Designing a minibinder against an Actinoplanes flavin reductase

A phenylalanine on a helix of flavin reductase from Actinoplanes is the most distinctive residue of this site, a large aromatic ring among mostly aliphatic and polar neighbors. The binder is a helical protein of 91 residues. All structures and binding outcomes here come from computer prediction, and none is measured.

Target sequence: MLQPRTEHRYVRPSWNCLRCGDPWPCARARADLVEQFDPADIPLTAYLSAALFEALNDHVVRSLPVPSDLHDRILGWVRDHQP

Starting binder: NLMMLKILALMVKDLLEAVGKNEGGDEEAEDKIVRSYLAMIERATSVKEAKIMYKLLSEIGEKVKDNKRQAKIVKRLMKAAKKVEKRLAAN

Modelled complex:
């Protein structure tokens, strides 16, 4: 299982960063993840996809509207961090 | 639920892009992520959702048909969507 080394982890069910309170992944989490993993690689994609699935489920279970930017926020941003 | 289907389509495109760049990569990680996508498809709660998932996956499959790994993944996802459709229709 992929084990992120960043301390900027998400908190459920808000999906805000534990350390700074910004929406996760915050700027520091994004930087740490791409330093640890190759962007758009299978391990990072798997981790972020799993997170996105859990965030979607948390919104549905709590009867919250799914934000239109949730995919871009959690997973799609990786395209912008290609070296 | 339309937003969820759009997000699923975007996630599949991201998965296939990563697979296309991951020559000789970790095949076990690839299989595990594909299984998690299969599980997400299994969460469909209506025949309408399952049919829309199948159509979206078919459109994606047409775009990646020249890549055997990507095409195989899409076929697995499409098969899961069709199986879910049949299961829900039987209720």
């Amino acid at each position: 299982m992929l084990q992120p080394r960043t301390e900027h982890r998400y908190v459920r069910p808000s999906w805000n960063c534990l350390r700074c309170g910004d929406p996760w992944p915050c700027a520091r989490a994004r930087a740490d993840l791409v330093e640890q993993f190759d962007p758009a690689d299978i391990p990072l994609t798997a981790y972020l996809s799993a997170a996105l699935f859990e965030a979607l489920n948390d919104h549905v279970v709590r009867s919250l509207p799914v934000p239109s930017d949730l995919h871009d926020r959690i997973l799609g941003w990786v395209r912008d961090h290609q070296p | 639920n339309l937003m969820m289907l759009k997000i699923l389509a975007l996630m599949v495109k991201d998965l296939l892009e990563a697979v296309g760049k991951n020559e000789g990569g970790d095949e076990e990680a690839e299989d595990k992520i594909v299984r998690s996508y299969l599980a997400m498809i299994e969460r469909a709660t209506s025949v309408k959702e399952a049919k829309i998932m199948y159509k979206l996956l078919s459109e994606i499959g047409e775009k990646v048909k020249d890549n055997k790994r990507q095409a195989k993944i899409v076929k697995r996802l499409m098969k899961a969507a069709k199986k879910v459709e049949k299961r829900l229709a039987a209720n």

The binder's first helix runs along the target's Leu52, Leu56, His71 and Arg79, while its second lies against the target's Ala46, Ser49 and that phenylalanine, Phe53. Each round edits the baseline, meaning the best binder so far.

Round 1 tries A18G, which is predicted to diminish binding. The binder's Ala18, in the first helix, rests against the target's Thr45. Glycine removes that methyl group and favors helices less, and either effect could explain why the complex can no longer be modelled reliably.

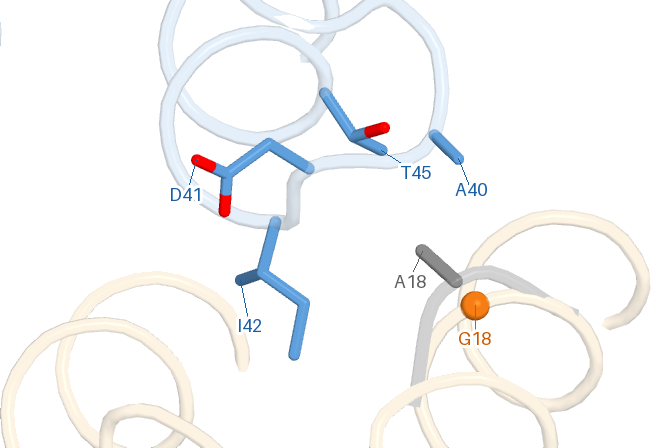
A18G near the target's Ile42 and Thr45, with the old side chain gray, the new one orange and target residues blue. In every panel, a dashed line is a polar contact in that particular model; the text counts only contacts that most of the models share.

With D14N in round 2, predicted affinity decreases. The binder's Asp14 hydrogen-bonds to the target's His71, lies against Leu75 and forms a salt bridge with Arg79. Asparagine has a similar shape but no charge, so the charge probably matters. Its own placement is uncertain.

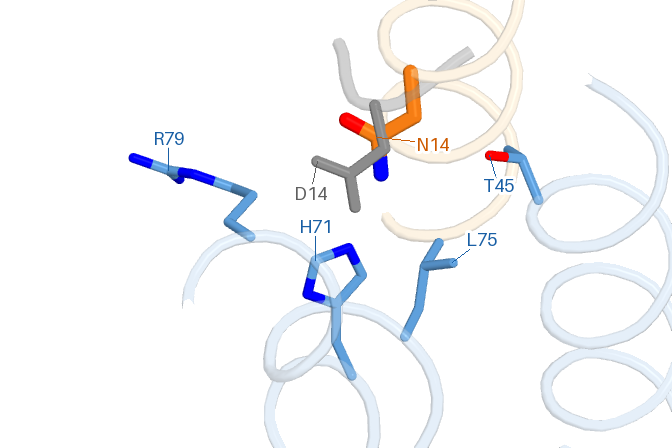
D14N with the target's His71, Leu75 and Arg79.

Round 3, M3R/I7M, scores below the baseline. In the first helix, Met3 meets the target's loop residues Val66 and Ser68, and Ile7 nestles against the target's Leu52, Leu56 and His71. One edit adds charge and the other trades a branched side chain for a flexible one. No dependable complex emerges, and either could be responsible.

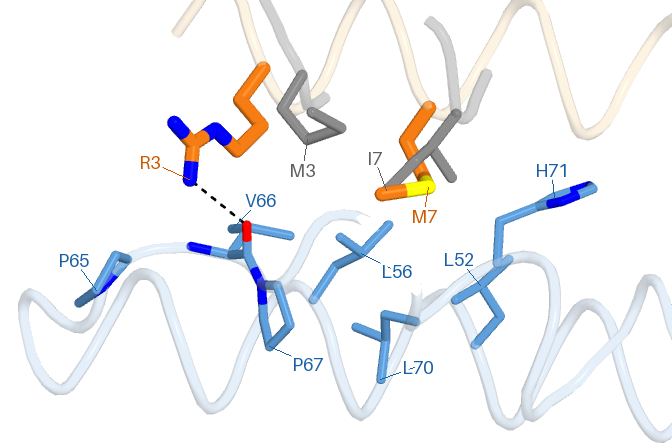
M3R/I7M with the target's Leu52, Leu56, Val66 and His71.

L10V, in round 4, is computed to be unfavorable. The binder's Leu10 leans on the target's His71. Valine is shorter and less suited to a helix, so it may fail to reach the ring, though the model is too uncertain to show this.

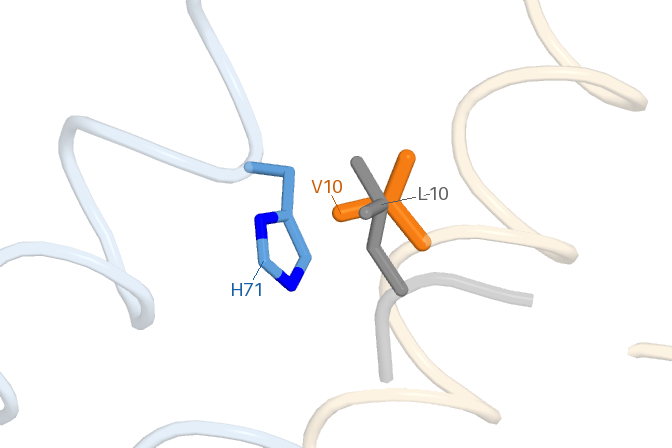
L10V beside the target's His71.

Round 5 combines I7Q/A18M and is predicted to be damaging. Glutamine brings a polar amide to the target's Leu52 and Leu56, while methionine needs more room than alanine beside the target's Thr45. Both are plausible costs, which the poorly defined complex cannot separate.

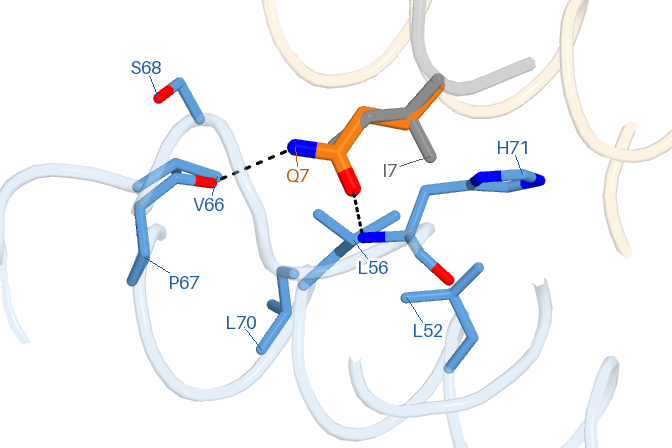
I7Q among the target's Leu52, Leu56 and His71.

Predicted affinity falls in round 6 with L15E/E30N. The binder's Leu15 only grazes the target's Thr45, as its Glu30 does the target's Ile42. Such light contacts explain little, and the new pose is unresolved.

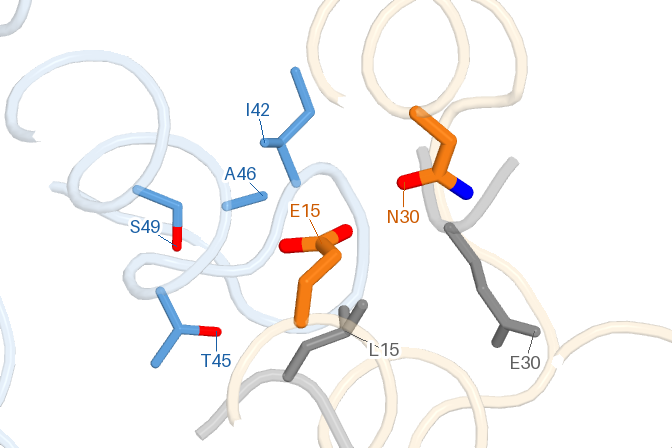
L15E/E30N near the target's Ile42 and Thr45.

In round 7, D14M/Y37F scores below the baseline. Methionine cannot reproduce Asp14's polar bonds to the target's His71 and Arg79. In the second helix, Tyr37 contacts the target's Phe53 and hydrogen-bonds to its Ser49, and phenylalanine lacks the hydroxyl for that. Both losses may help explain the unreliable pose.

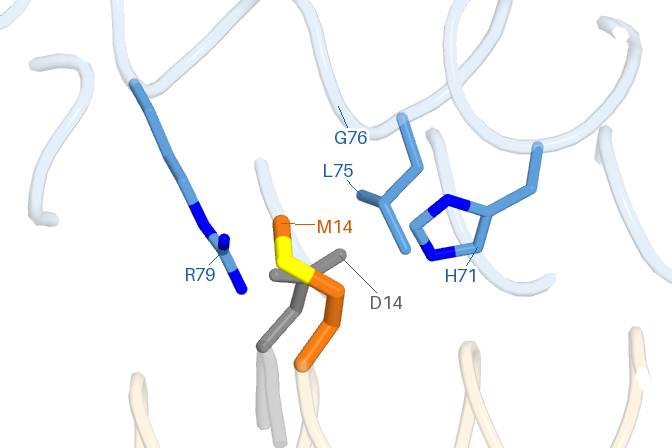
D14M with the target's His71, Leu75 and Arg79.

Round 8 brings E28D/S36F, which is predicted to boost binding greatly. Both positions lie in the second helix, and position 28 has no lasting target contact before or after. Ser36 only brushes the target's Phe53, whereas Phe36 covers the target's Ser49, Ala50 and Phe53. The binder's Glu17 also gains a salt bridge to the target's Arg79. Burial of the new ring is the likeliest explanation, although neither edit is tested alone. Both enter the baseline.

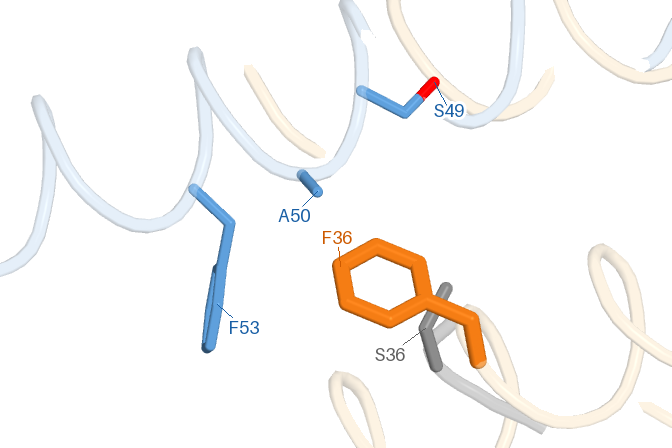
S36F with the target's Ser49, Ala50 and Phe53.

A18K/A81V, in round 9, is computed to be strongly unfavorable, and the pose becomes uncertain. Lysine puts a long, charged chain where alanine meets the target's Thr45, while position 81, in the fourth helix, has no regular target contact. The results at position 18 fit a preference for alanine, but only glycine is tried alone.

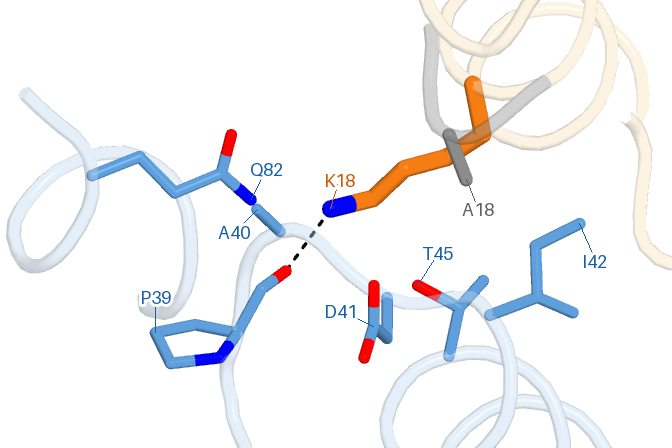
A18K near the target's Ile42, Thr45 and Gln82.

Round 10 tests V34E, and predicted affinity decreases sharply. Val34, in the second helix, makes no sustained contact with the target, so the interface does not explain the loss of a defined pose. A charge here may disturb the binder's own fold.

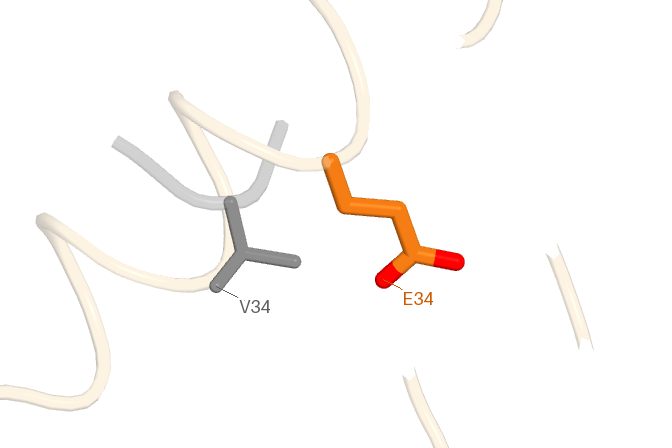
V34E, with no target residue close enough to be drawn.

In round 11, D14S/E17D scores far below the baseline. The binder's Ser14 keeps the hydrogen bond to the target's His71 and the contact with Leu75, but cannot form a salt bridge. The shorter Asp17 only skims the target's Arg79, so both bridges to it disappear. The binder's Leu10 gains a backbone hydrogen bond to the target's His71, while Ile7 loses touch with that residue. Preserving the histidine bond appears insufficient when the arginine loses its partners.

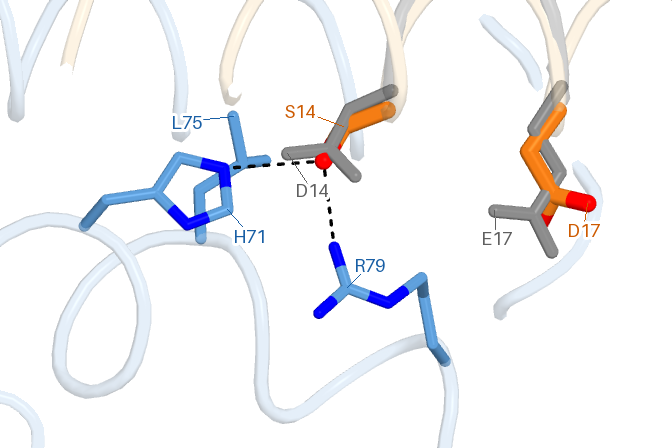
D14S/E17D with the target's His71, Leu75 and Arg79.

D28E/A29V, in round 12, is predicted to be very damaging and yields no trustworthy complex. The binder's position 28 regains glutamate, and valine replaces Ala29, which lightly touches the target's Ile42. Valine may crowd that spot, but Asp28 could also matter more than its lack of contacts suggests.

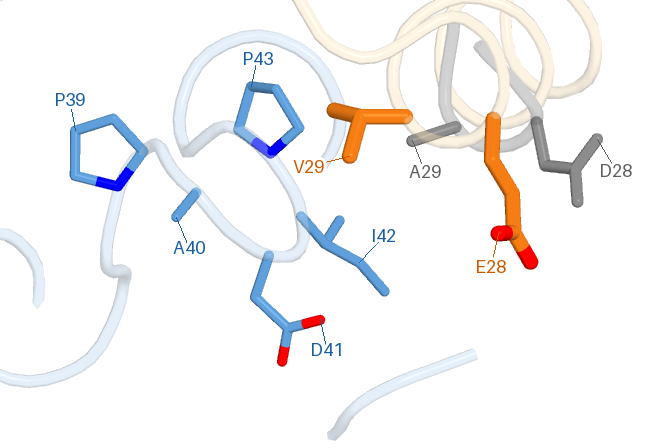
D28E/A29V near the target's Asp41, Ile42 and Pro43.

Round 13 pairs K13E/K32F and is predicted to diminish binding. Neither binder lysine holds a contact with the target. Glu13 comes just within reach of the target's Arg79, and Phe32 finds no partner, so the contacts leave the decline unexplained.

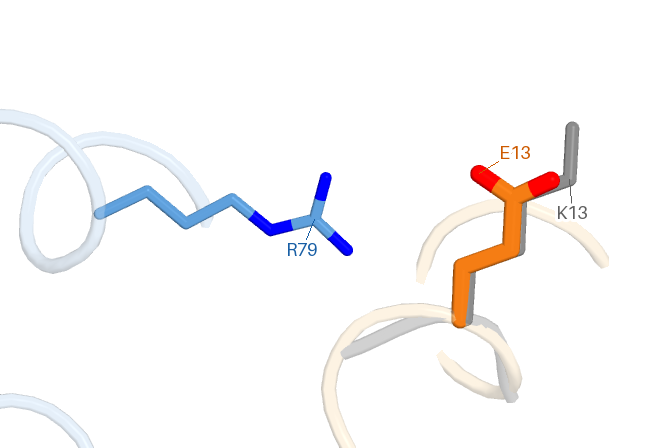
K13E near the target's Arg79.

With M11L in round 14, predicted affinity drops steeply. Met11, in the first helix, fits against the target's Ser49 and Leu52. Leucine is also hydrophobic, but shorter and branched. The site probably needs methionine's reach and flexibility, though leucine's position cannot be established.

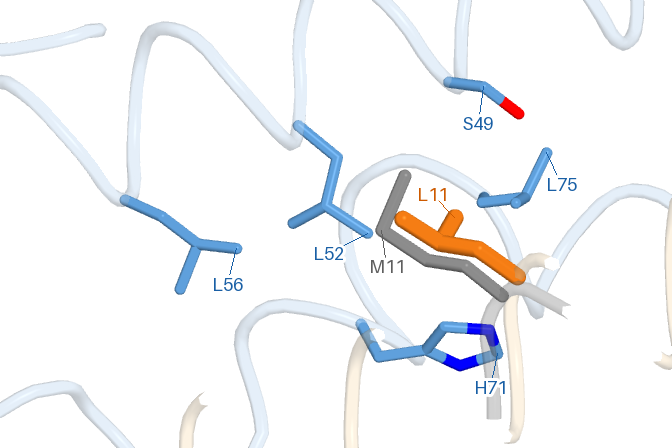
M11L among the target's Ser49, Leu52 and Leu75.

Round 15, M4Y/D14E, is computed to be highly unfavorable, with no well-defined pose. A bulky tyrosine replaces Met4, which in this baseline skirts the target's Leu56 and Val60. Glutamate keeps Asp14's charge but extends it, perhaps spoiling the geometry with the target's His71 and Arg79. Either edit could be the cause.

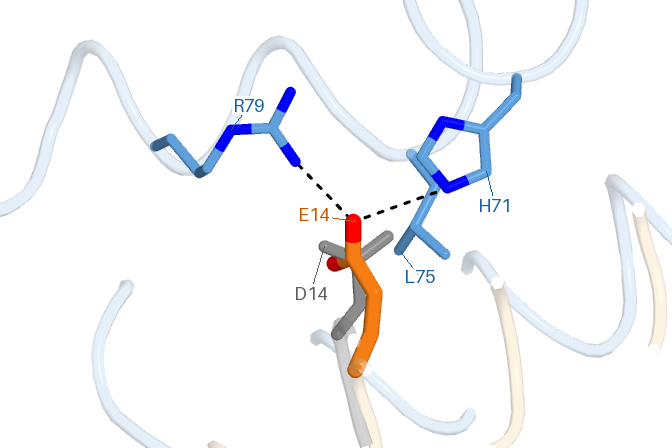
D14E with the target's His71, Leu75 and Arg79.

K32F alone, in round 16, scores far below the baseline. Lys32 in the second helix does not engage the target, so contacts cannot account for the unsettled complex. The loss is larger than in round 13, hinting that K13E partly offsets it there.

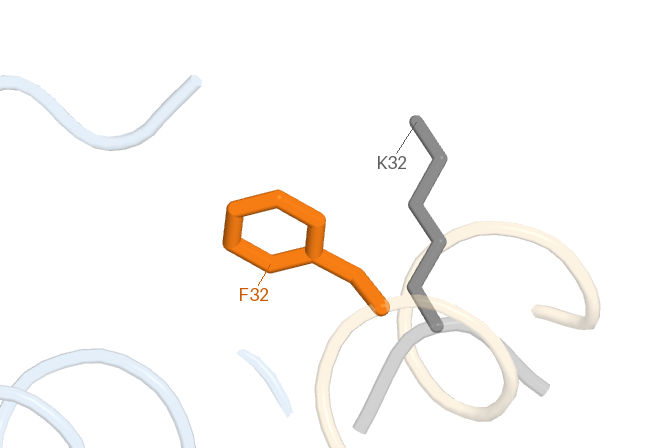
K32F, with no target residue near enough to be drawn.

Round 17 tries L15M, which is predicted to be advantageous. In this baseline, Leu15 of the first helix has no persistent target contact, whereas Met15 just reaches the target's Thr45. A longer, uncharged chain may fit this edge better, though so faint a contact is only a partial explanation. Met15 is carried forward.

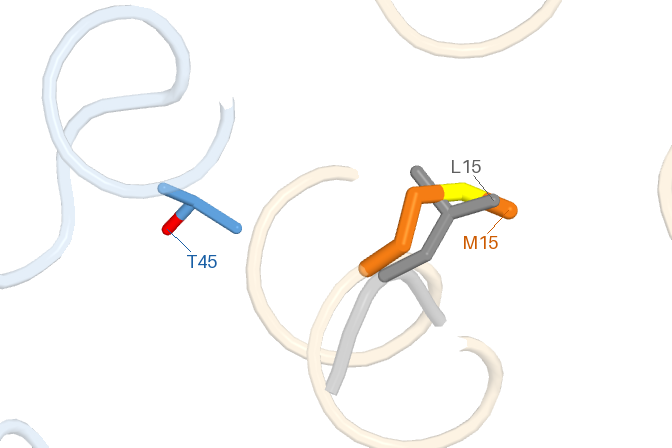
L15M beside the target's Thr45.

L8A/E30G, in round 18, is predicted to diminish binding severely. The binder's Leu8 brushes the target's Phe53 and Leu56, and Glu30 brushes its Ile42. Alanine strips away hydrophobic surface, and glycine may loosen the second helix. The uncertain model does not distinguish these effects.

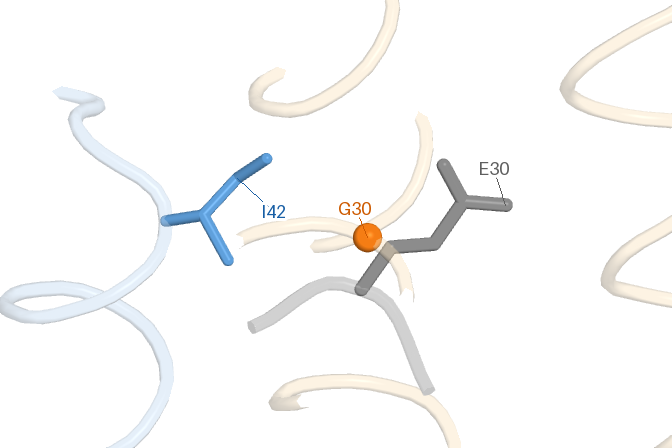
E30G near the target's Ile42.

In round 19, L8Y/A39F increases predicted affinity. The binder's Tyr8 sits firmly against the target's Phe53 and Leu56, which leucine only grazes. In the second helix, Phe39 reaches the target's Phe53, where alanine has no steady contact. The rings probably bury more hydrophobic surface, but their separate contributions are unknown. Both are kept.

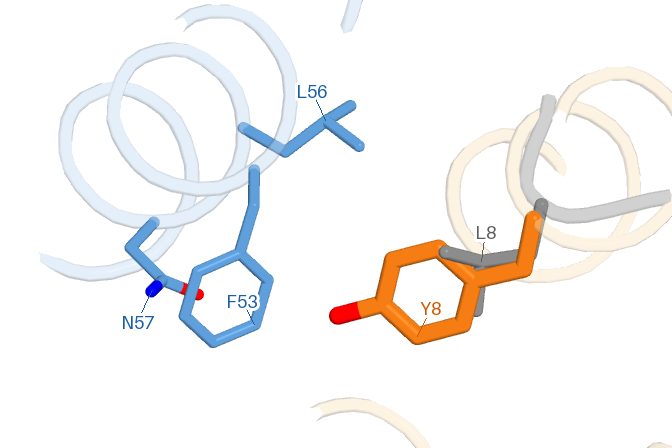
L8Y with the target's Phe53, Leu56 and Asn57.

The best design overall carries L8Y/L15M/E28D/S36F/A39F. It scores far above the starting binder, and its interface is predicted with confidence.

Final binder: NLMMLKIYALMVKDMLEAVGKNEGGDEDAEDKIVRFYLFMIERATSVKEAKIMYKLLSEIGEKVKDNKRQAKIVKRLMKAAKKVEKRLAAN

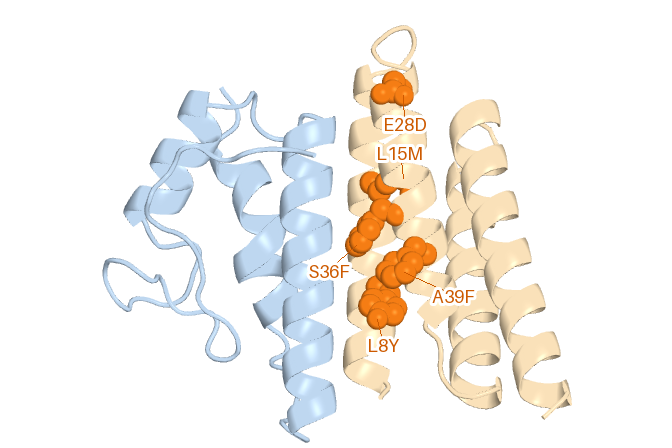
The whole final complex, with the target pale blue, the binder pale orange and side chains that differ from the start as orange spheres.

The predictions favor surrounding the target's Phe53 with aromatic side chains at binder positions 8, 36 and 39, joined by Met40 and Arg43. Along the first helix, they favor hydrophobic Ile7, Leu10 and flexible Met11 against the target's Leu52, His71 and Leu75, with methionine at position 15. Toward the target's Ile42, Thr45 and Ala46, the favored design keeps Ile33 and small alanines at 18 and 29.

The favored polar partners are the binder's Asp14 for the target's His71 and Tyr37 for its Ser49. Acidic residues at 14 and 17 also appear useful near the target's Arg79, although neither salt bridge is evident in the final model. The predictions argue against neutralizing Asp14, putting valine at 10, leucine at 11 or glycine at 18, and introducing glutamate at 34 or phenylalanine at 32. On this evidence, added aromatic bulk is favored where it can reach the target's Phe53.